# Reading the interface between a minibinder and a MIP18-like protein

The target is a MIP18 family-like domain-containing protein from Hippea: MITKDVILDKLKEIYEPCAPIIDIVRMGMIEDIEIEDNNVKVFLILTTPNCPAKFKMIKTVEGKLREMDGIGNVEVIVLDKKWSPDKLSEEDKRRLGFI

The starting design is a helical minibinder of 94 residues: GPLSEEIYESRSKFMFLVMYKLDQELGDEEKSDKEIKEIVSKVLDEVYEKFKDELNEEIGSAIKEDIKRIKEKIKSSSQSVSAIFKKFLEFINQ

The two are predicted to dock like this:
Amino acid sequence: MITKDVILDKLKEIYEPCAPIIDIVRMGMIEDIEIEDNNVKVFLILTTPNCPAKFKMIKTVEGKLREMDGIGNVEVIVLDKKWSPDKLSEEDKRRLGFI
Amino acid sequence: GPLSEEIYESRSKFMFLVMYKLDQELGDEEKSDKEIKEIVSKVLDEVYEKFKDELNEEIGSAIKEDIKRIKEKIKSSSQSVSAIFKKFLEFINQ
């Protein structure tokens, strides 16, 4: 059964392009996941929206999810919303130098 | 080994903070080559100053070399906002 937790576990395999020591889930880049009849929409917030690395990351997210058994349509939507360090755990804020 | 992992970690967080601050300061608005180069140099130095007291001599030297190479690379060509991010991505992927 396709659930948000199963999708999040898969997305943890994908790292932030500008800091390949932290996955996109820990970065707080996954704003929401919508599932309807095994069709999945993933809503992303980008740390650096002007960086062209986003296109490769979007394709990687799509590819990873499309590999899943029973998956239907996969859509990745980039939100026009600013990422901020508040998305990070206290540990990851310290690790990345925000505190 | 442990030192090379520590250098990799420190370089990665340094580069992320630089790119994050650059994205905020450059935005999507067109800027002159001179403005872009000034902002890049300022951000590199500011982020280094933030971290320098946390770094041992080997890590500090590695990041200082990264800064030097980046500054040399951006001096050699005309810059746009898009070009800056592409150059940083090329550097990260080396």

The site consists largely of three target stretches: Pro17 to Ile21, Thr47 to Ala53, and Arg94 to Phe98, joined by Met27, Trp83 and Pro85. The binder lays helix 1 across them, with further contacts from helices 2 and 4. Every structure and binding outcome here is computed, not measured. Each trial alters the running best, initially the starting design.

## Helix 1 and the Asn50 loop

Problem: Binder Leu17 rests against target Leu96, Gly97 and Phe98, and binder Phe85 against target Asn50, Cys51 and Pro52. What do L17I and F85G do?

Solution: The variant is a far poorer predicted binder, with no reliable placement on the target. Glycine removes an aromatic ring and can loosen a helix, while isoleucine branches close to the backbone. Either could be responsible.

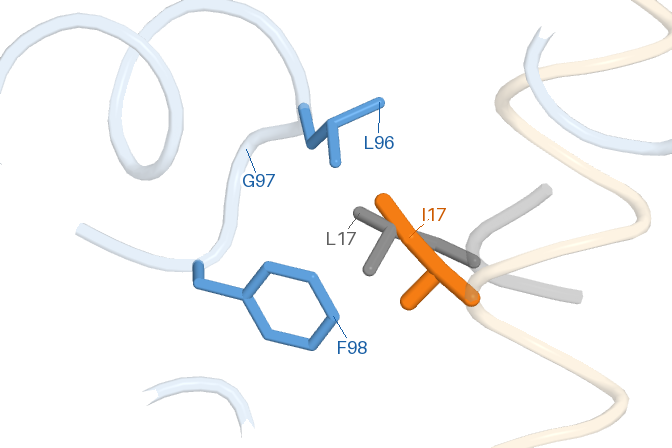
L17I beside target Leu96, Gly97 and Phe98, with the old side chain gray, the new one orange and the target's residues blue. In every panel, a dashed line is a polar contact in that particular model; the discussion ignores those that don't recur across predictions.

Problem: Binder Glu9 forms a salt bridge with target Arg95, and binder Lys13 touches target Leu96. How do E9Y and K13T fare?

Solution: This pair is far inferior by the score, and its binding geometry is uncertain. Tyrosine lacks glutamate's charge and threonine lacks lysine's reach, so both contacts may suffer.

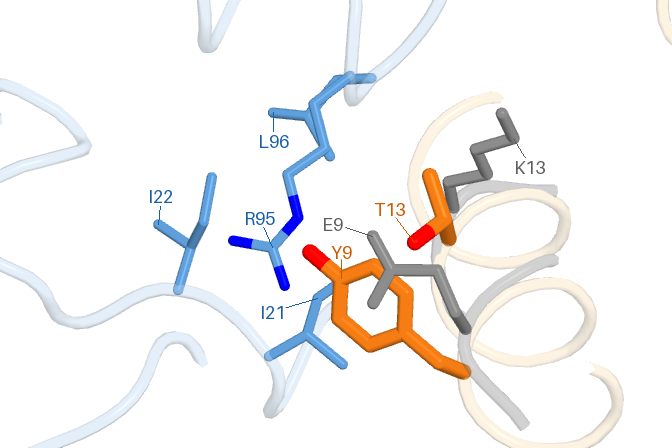
E9Y and K13T, overlaid on the earlier design's pose, near target Ile21, Arg95 and Leu96.

Problem: Binder Asp23 lies against target Thr48, Pro49 and Asn50, hydrogen bonding to Asn50's backbone and side chain. Binder Lys86 touches target Pro52, while binder Val43 has no regular partner on the target. What follows from D23E, V43I and K86S?

Solution: The result is expected to be a stronger binder, and all three changes carry forward. Glu23 keeps the aspartate's contacts, Ser86 only grazes Pro52, and Ile43 stays off the interface. Binder Tyr20, Lys50 and Val81 gain contacts with target Pro85, Gly97 and Asn50, respectively, though binder Gly27 loses its hydrogen bond to Asn50. The longer acid may let the helices settle better, but its contribution is not isolated.

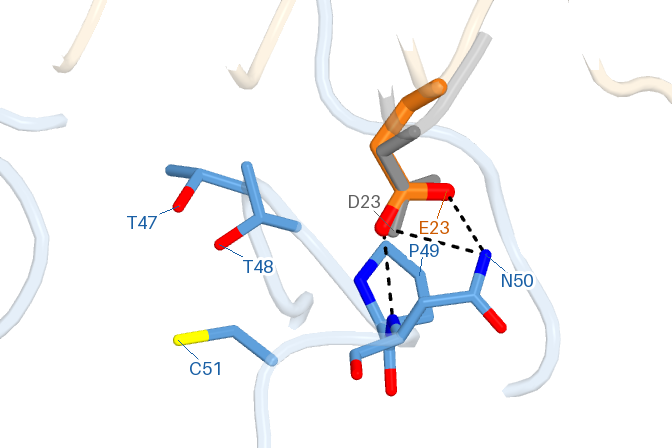
D23E beside the target loop from Thr47 to Cys51.

Problem: Binder Glu23 now holds target Asn50, and binder Ser86 brushes target Pro52. What about E23R and S86Q?

Solution: A much weaker binder is expected, and no dependable complex emerges. A plausible cause is that arginine, a positively charged hydrogen bond donor, cannot stand in for an acceptor beside Asn50, although Gln86 may contribute.

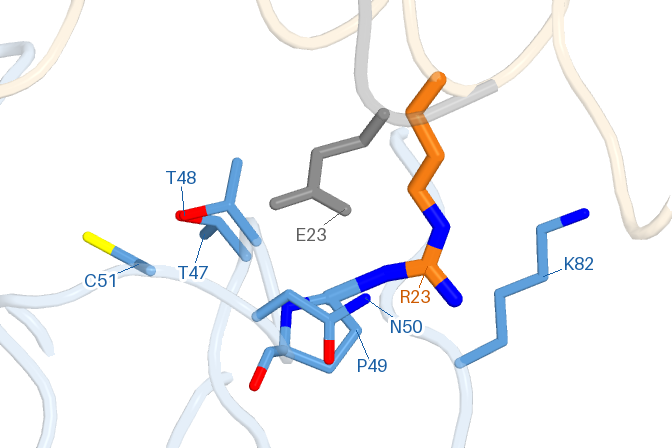
E23R with target Thr47 to Cys51 and Lys82.

## Around Ile21, Arg95 and Gly97

Problem: Binder Tyr8 leans on target Ile21, and binder Lys50 hydrogen bonds to the backbone of target Gly97. What happens with Y8D and K50Y?

Solution: The design is inferior by the score. Tyr50 preserves the bond to Gly97, but Asp8 leaves Ile21, and helix 4 sheds some packing. A short acid is probably a poor substitute for a ring against a nonpolar side chain.

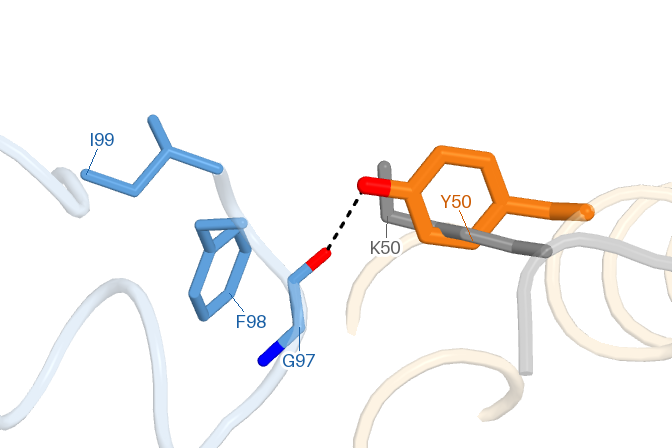
K50Y near target Gly97, Phe98 and Ile99.

Problem: Binder Glu9 touches target Ile21 while pairing with Arg95, and binder Lys13 meets target Leu96. How do E9D and K13L compare?

Solution: They give a far poorer predicted binder. Leu13 reaches target Ile21, Arg95 and Leu96, but Asp9 keeps only Ile21, which binder Tyr8 no longer touches. The added packing apparently fails to offset the missing salt bridge and other lost contacts.

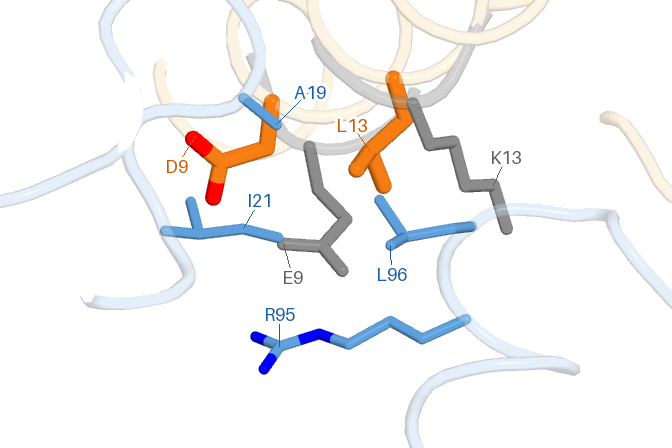
K13L and E9D among target Ala19, Ile21, Arg95 and Leu96.

Problem: Binder Tyr8 sits on target Ile21, whereas binder Ile70, in helix 3, lies outside the interface. What do Y8P and I70V bring?

Solution: This variant is expected to be a weaker binder. Neither new residue engages the target, and binder Ser12 also loses Ile21. Proline may disturb helix 1 besides removing the ring, and valine could alter the binder's own packing.

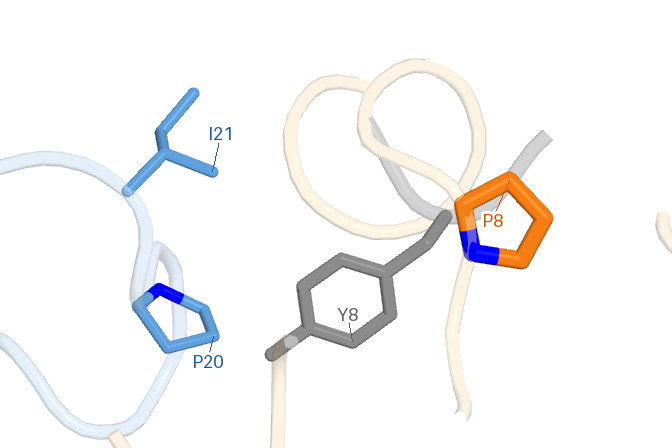
Y8P beside target Pro20 and Ile21.

Problem: Binder Glu9 pairs with target Arg95, binder Ser86 skims target Pro52, and binder Leu89 contacts target Cys18 and Cys51. Where do E9K, S86P and L89I lead?

Solution: By the score, the combination is far inferior. Lys9 touches target Ile21 but makes no salt bridge, Pro86 loses contact, and Ile89 only brushes Cys18 and Pro52. Repulsion from Arg95, proline within a helix and looser packing are all possible causes.

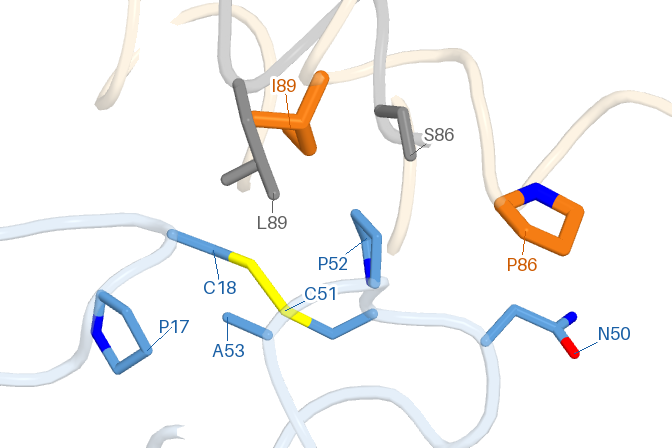
L89I and S86P near target Cys18, Cys51 and Pro52.

Problem: Binder Leu26 just reaches target Asn50, and binder Phe51, in helix 2, rests on target Leu96 and Gly97. What comes of L26Y and F51L?

Solution: The prediction is for a much weaker binder. Neither replacement keeps a lasting target contact, and binder Tyr8 and Ser12 lose target Ile21. Binder Asp28 gains a salt bridge to target Lys82, seemingly too little to repay the lost packing.

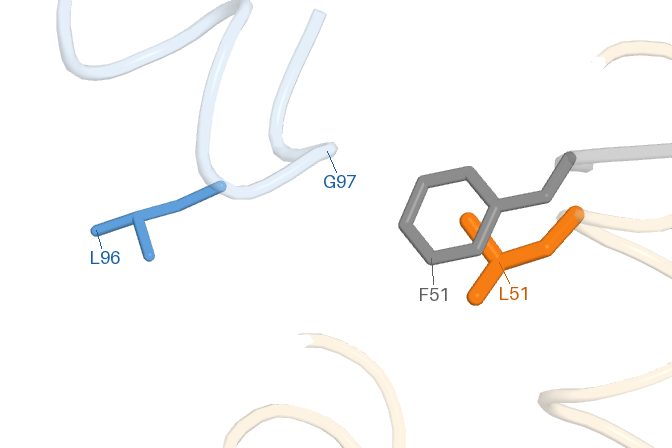
F51L beside target Leu96 and Gly97.

Problem: Binder Lys13 contacts target Leu96, and binder Val81, in helix 4, contacts target Asn50. What is the effect of K13R and V81I?

Solution: The design is a better predicted binder and becomes the running best. Arg13 trades Leu96 for target Arg95, lying against it and hydrogen bonding to its backbone, while Ile81 stays on Asn50. Arginine's long reach and donor groups suit a backbone carbonyl, though the bulkier isoleucine may also help.

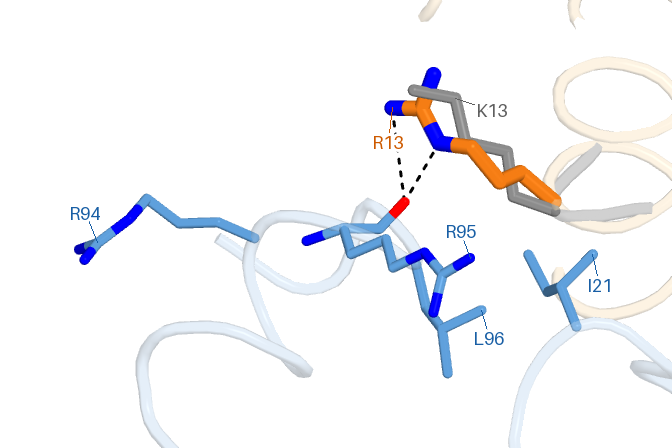
K13R with target Ile21, Arg94, Arg95 and Leu96.

## The central pocket and its surroundings

Problem: Binder Phe16 nestles among target Cys18, Ala19, Met27, Thr47, Trp83, Leu96 and Phe98. Binder Glu9 pairs with target Arg95, and binder Phe85 covers target Thr48, Asn50 and Cys51. How do E9S, F16Y and F85H perform?

Solution: Together they are far inferior by the score. Tyr16 hydrogen bonds to Thr47 but loses Trp83, His85 loses Thr48, and Ser9 has no salt bridge. The largely nonpolar pocket may disfavor a hydroxyl, but the other changes could equally explain the drop.

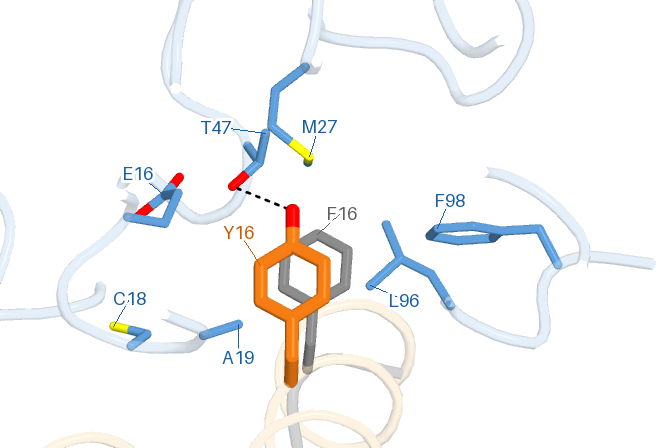
F16Y among target Cys18, Met27, Thr47, Leu96 and Phe98.

Problem: Binder Ile92, late in helix 4, touches target Pro20, while binder Glu38 sits off the interface in helix 2. What do E38K and I92R do?

Solution: They make a poorer predicted binder. Arg92 retains Pro20 and adds hydrogen bonds to the backbones of target Pro17 and Cys18, while Lys38 stays clear. Binder Phe85 loses target Thr48, but the contacts offer no clear explanation.

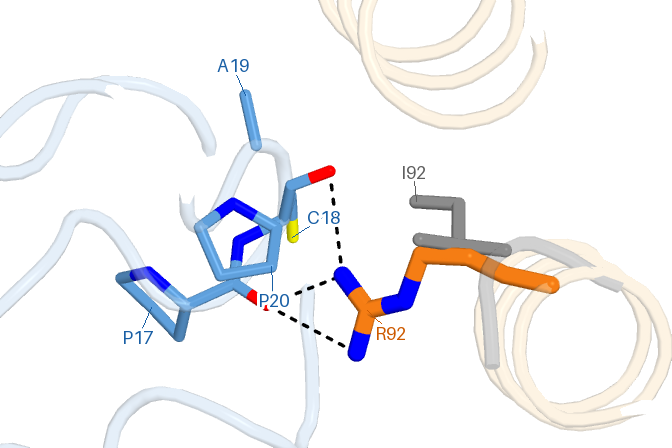
I92R beside target Pro17 to Pro20.

Problem: Binder Leu17 lies on target Gly97 and Phe98, and binder Glu9 meets target Ile21 and Arg95. What happens with E9S and L17R?

Solution: This design is expected to be a far weaker binder. Arg17 touches target Leu96 and Phe98 and bonds to Gly97's backbone, but binder Lys50 loses its own bond there. Ser9 merely grazes Ile21. One hydrogen bond seems to replace another, leaving the lost salt bridge uncompensated.

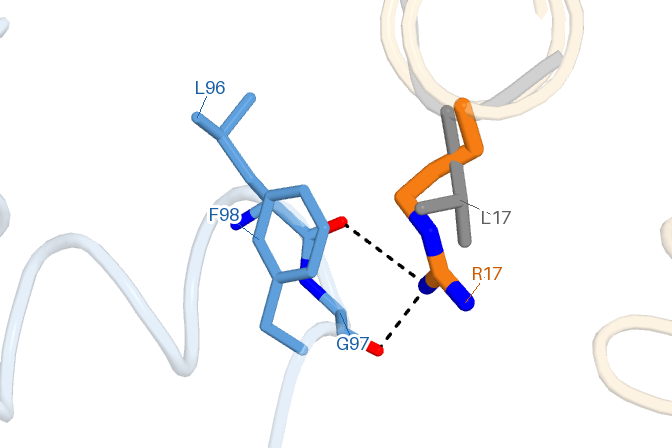
L17R near target Leu96, Gly97 and Phe98.

## Position 12 and the binder's periphery

Problem: Binder Ser12 touches target Ile21, while binder Arg13 and Glu23 hydrogen bond to target Arg95 and Asn50, respectively. What about S12I, R13W and E23H?

Solution: The outcome is a much poorer predicted binder whose position on the target cannot be trusted. Bulkier side chains may crowd helix 1's binding face while disrupting its hydrogen bonds.

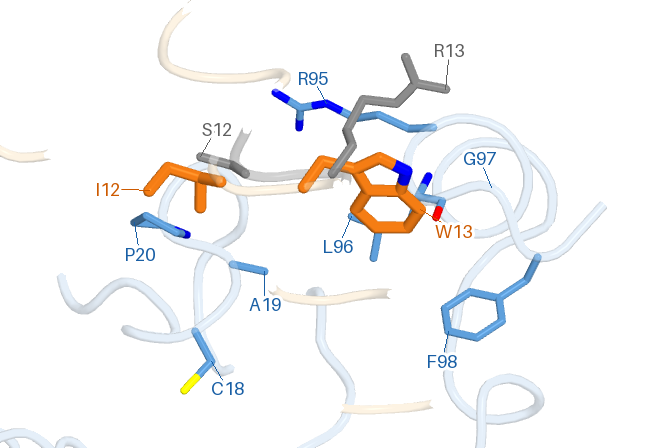
R13W and S12I, overlaid on the earlier design's pose, near target Cys18 to Pro20 and Arg95 to Phe98.

Problem: Binder Glu9, Ser12 and Ile92 meet target Arg95, Ile21 and Pro20, respectively. How do E9D, S12A and I92R fare?

Solution: The variant is inferior by the score. Asp9 keeps the salt bridge this time but loses Ile21, Ala12 only skims target Cys18 to Ile21, and Arg92 again bonds to the target backbone. Glutamate's extra length may be what lets it serve both Arg95 and Ile21.

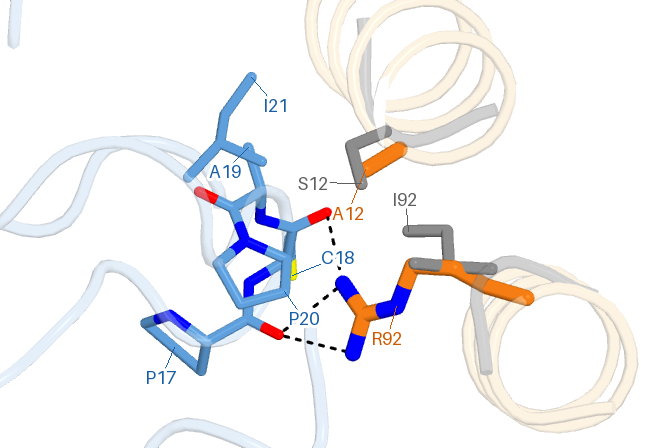
I92R and S12A along target Pro17 to Ile21.

Problem: Binder Ser12 rests on target Ile21, and binder Ser61, in helix 3, is away from the site. What do S12A and S61E yield?

Solution: A weaker binder is expected. Ala12 still touches Ile21, Glu61 makes no target contact, and binder Phe85 loses target Thr48. These small shifts leave the cause unclear.

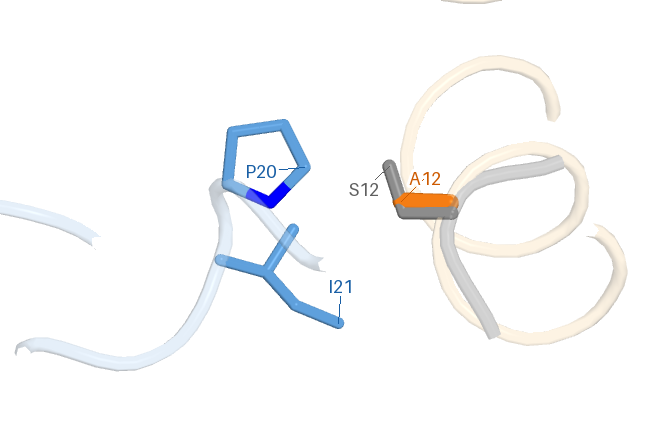
S12A beside target Pro20 and Ile21.

Problem: Neither Ser61 nor Ser76, both in the binder's helix 3, engages the target. What follows from S61E and S76K?

Solution: The design is about level by the score, so the running best stands. Both new side chains remain off the interface. This suggests that S12A caused the preceding decline, unless Lys76 masks a cost of Glu61.

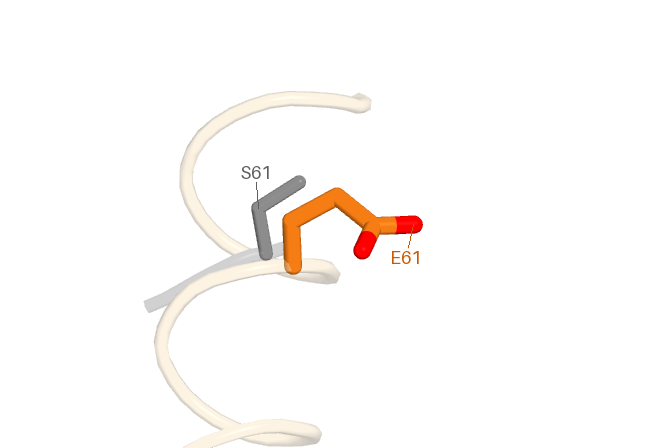
S61E, with no target residue near enough to draw.

## The whole interface

The overall best, a far better predicted binder than the start, carries K13R, D23E, V43I, V81I and K86S: GPLSEEIYESRSRFMFLVMYKLEQELGDEEKSDKEIKEIVSKILDEVYEKFKDELNEEIGSAIKEDIKRIKEKIKSSSQSISAIFSKFLEFINQ

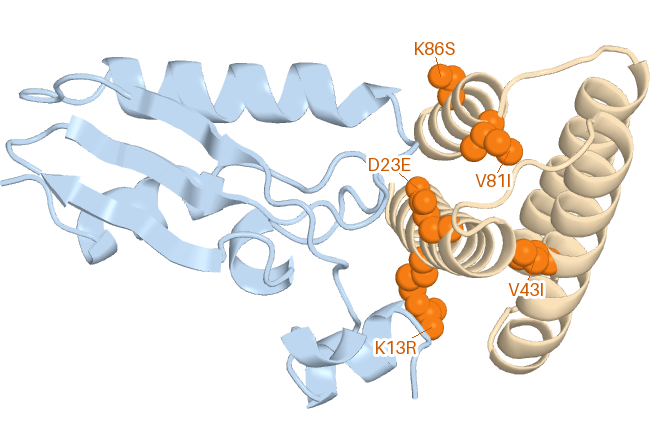
The final complex, with the target pale blue, the binder pale orange and side chains that differ from the start as orange spheres.

The predictions favor a nonpolar center on helix 1: binder Phe16 in the pocket, Leu17 and Tyr20 against target Phe98, and Met19 against target Cys18. Polar anchors flank it. Binder Glu9 pairs with target Arg95, binder Arg13 donates a hydrogen bond to that residue's backbone, and binder Glu23 accepts hydrogen bonds from target Asn50.

At the edges, they favor the binder's aromatic Tyr8 and small, polar Ser12 beside target Ile21, and its Lys50 and Phe51 beside target Gly97. Helix 4 supplies nonpolar cover for the target loops through Ile81, Phe85, Leu89 and Ile92.

They disfavor designs that remove the acid at binder position 9 or 23, shrink the interface's aromatic residues, or put proline in contacting helices. Extra hydrogen bonds alone do not ensure better predicted binding. Because every trial combines changes, these preferences for individual positions remain inferences.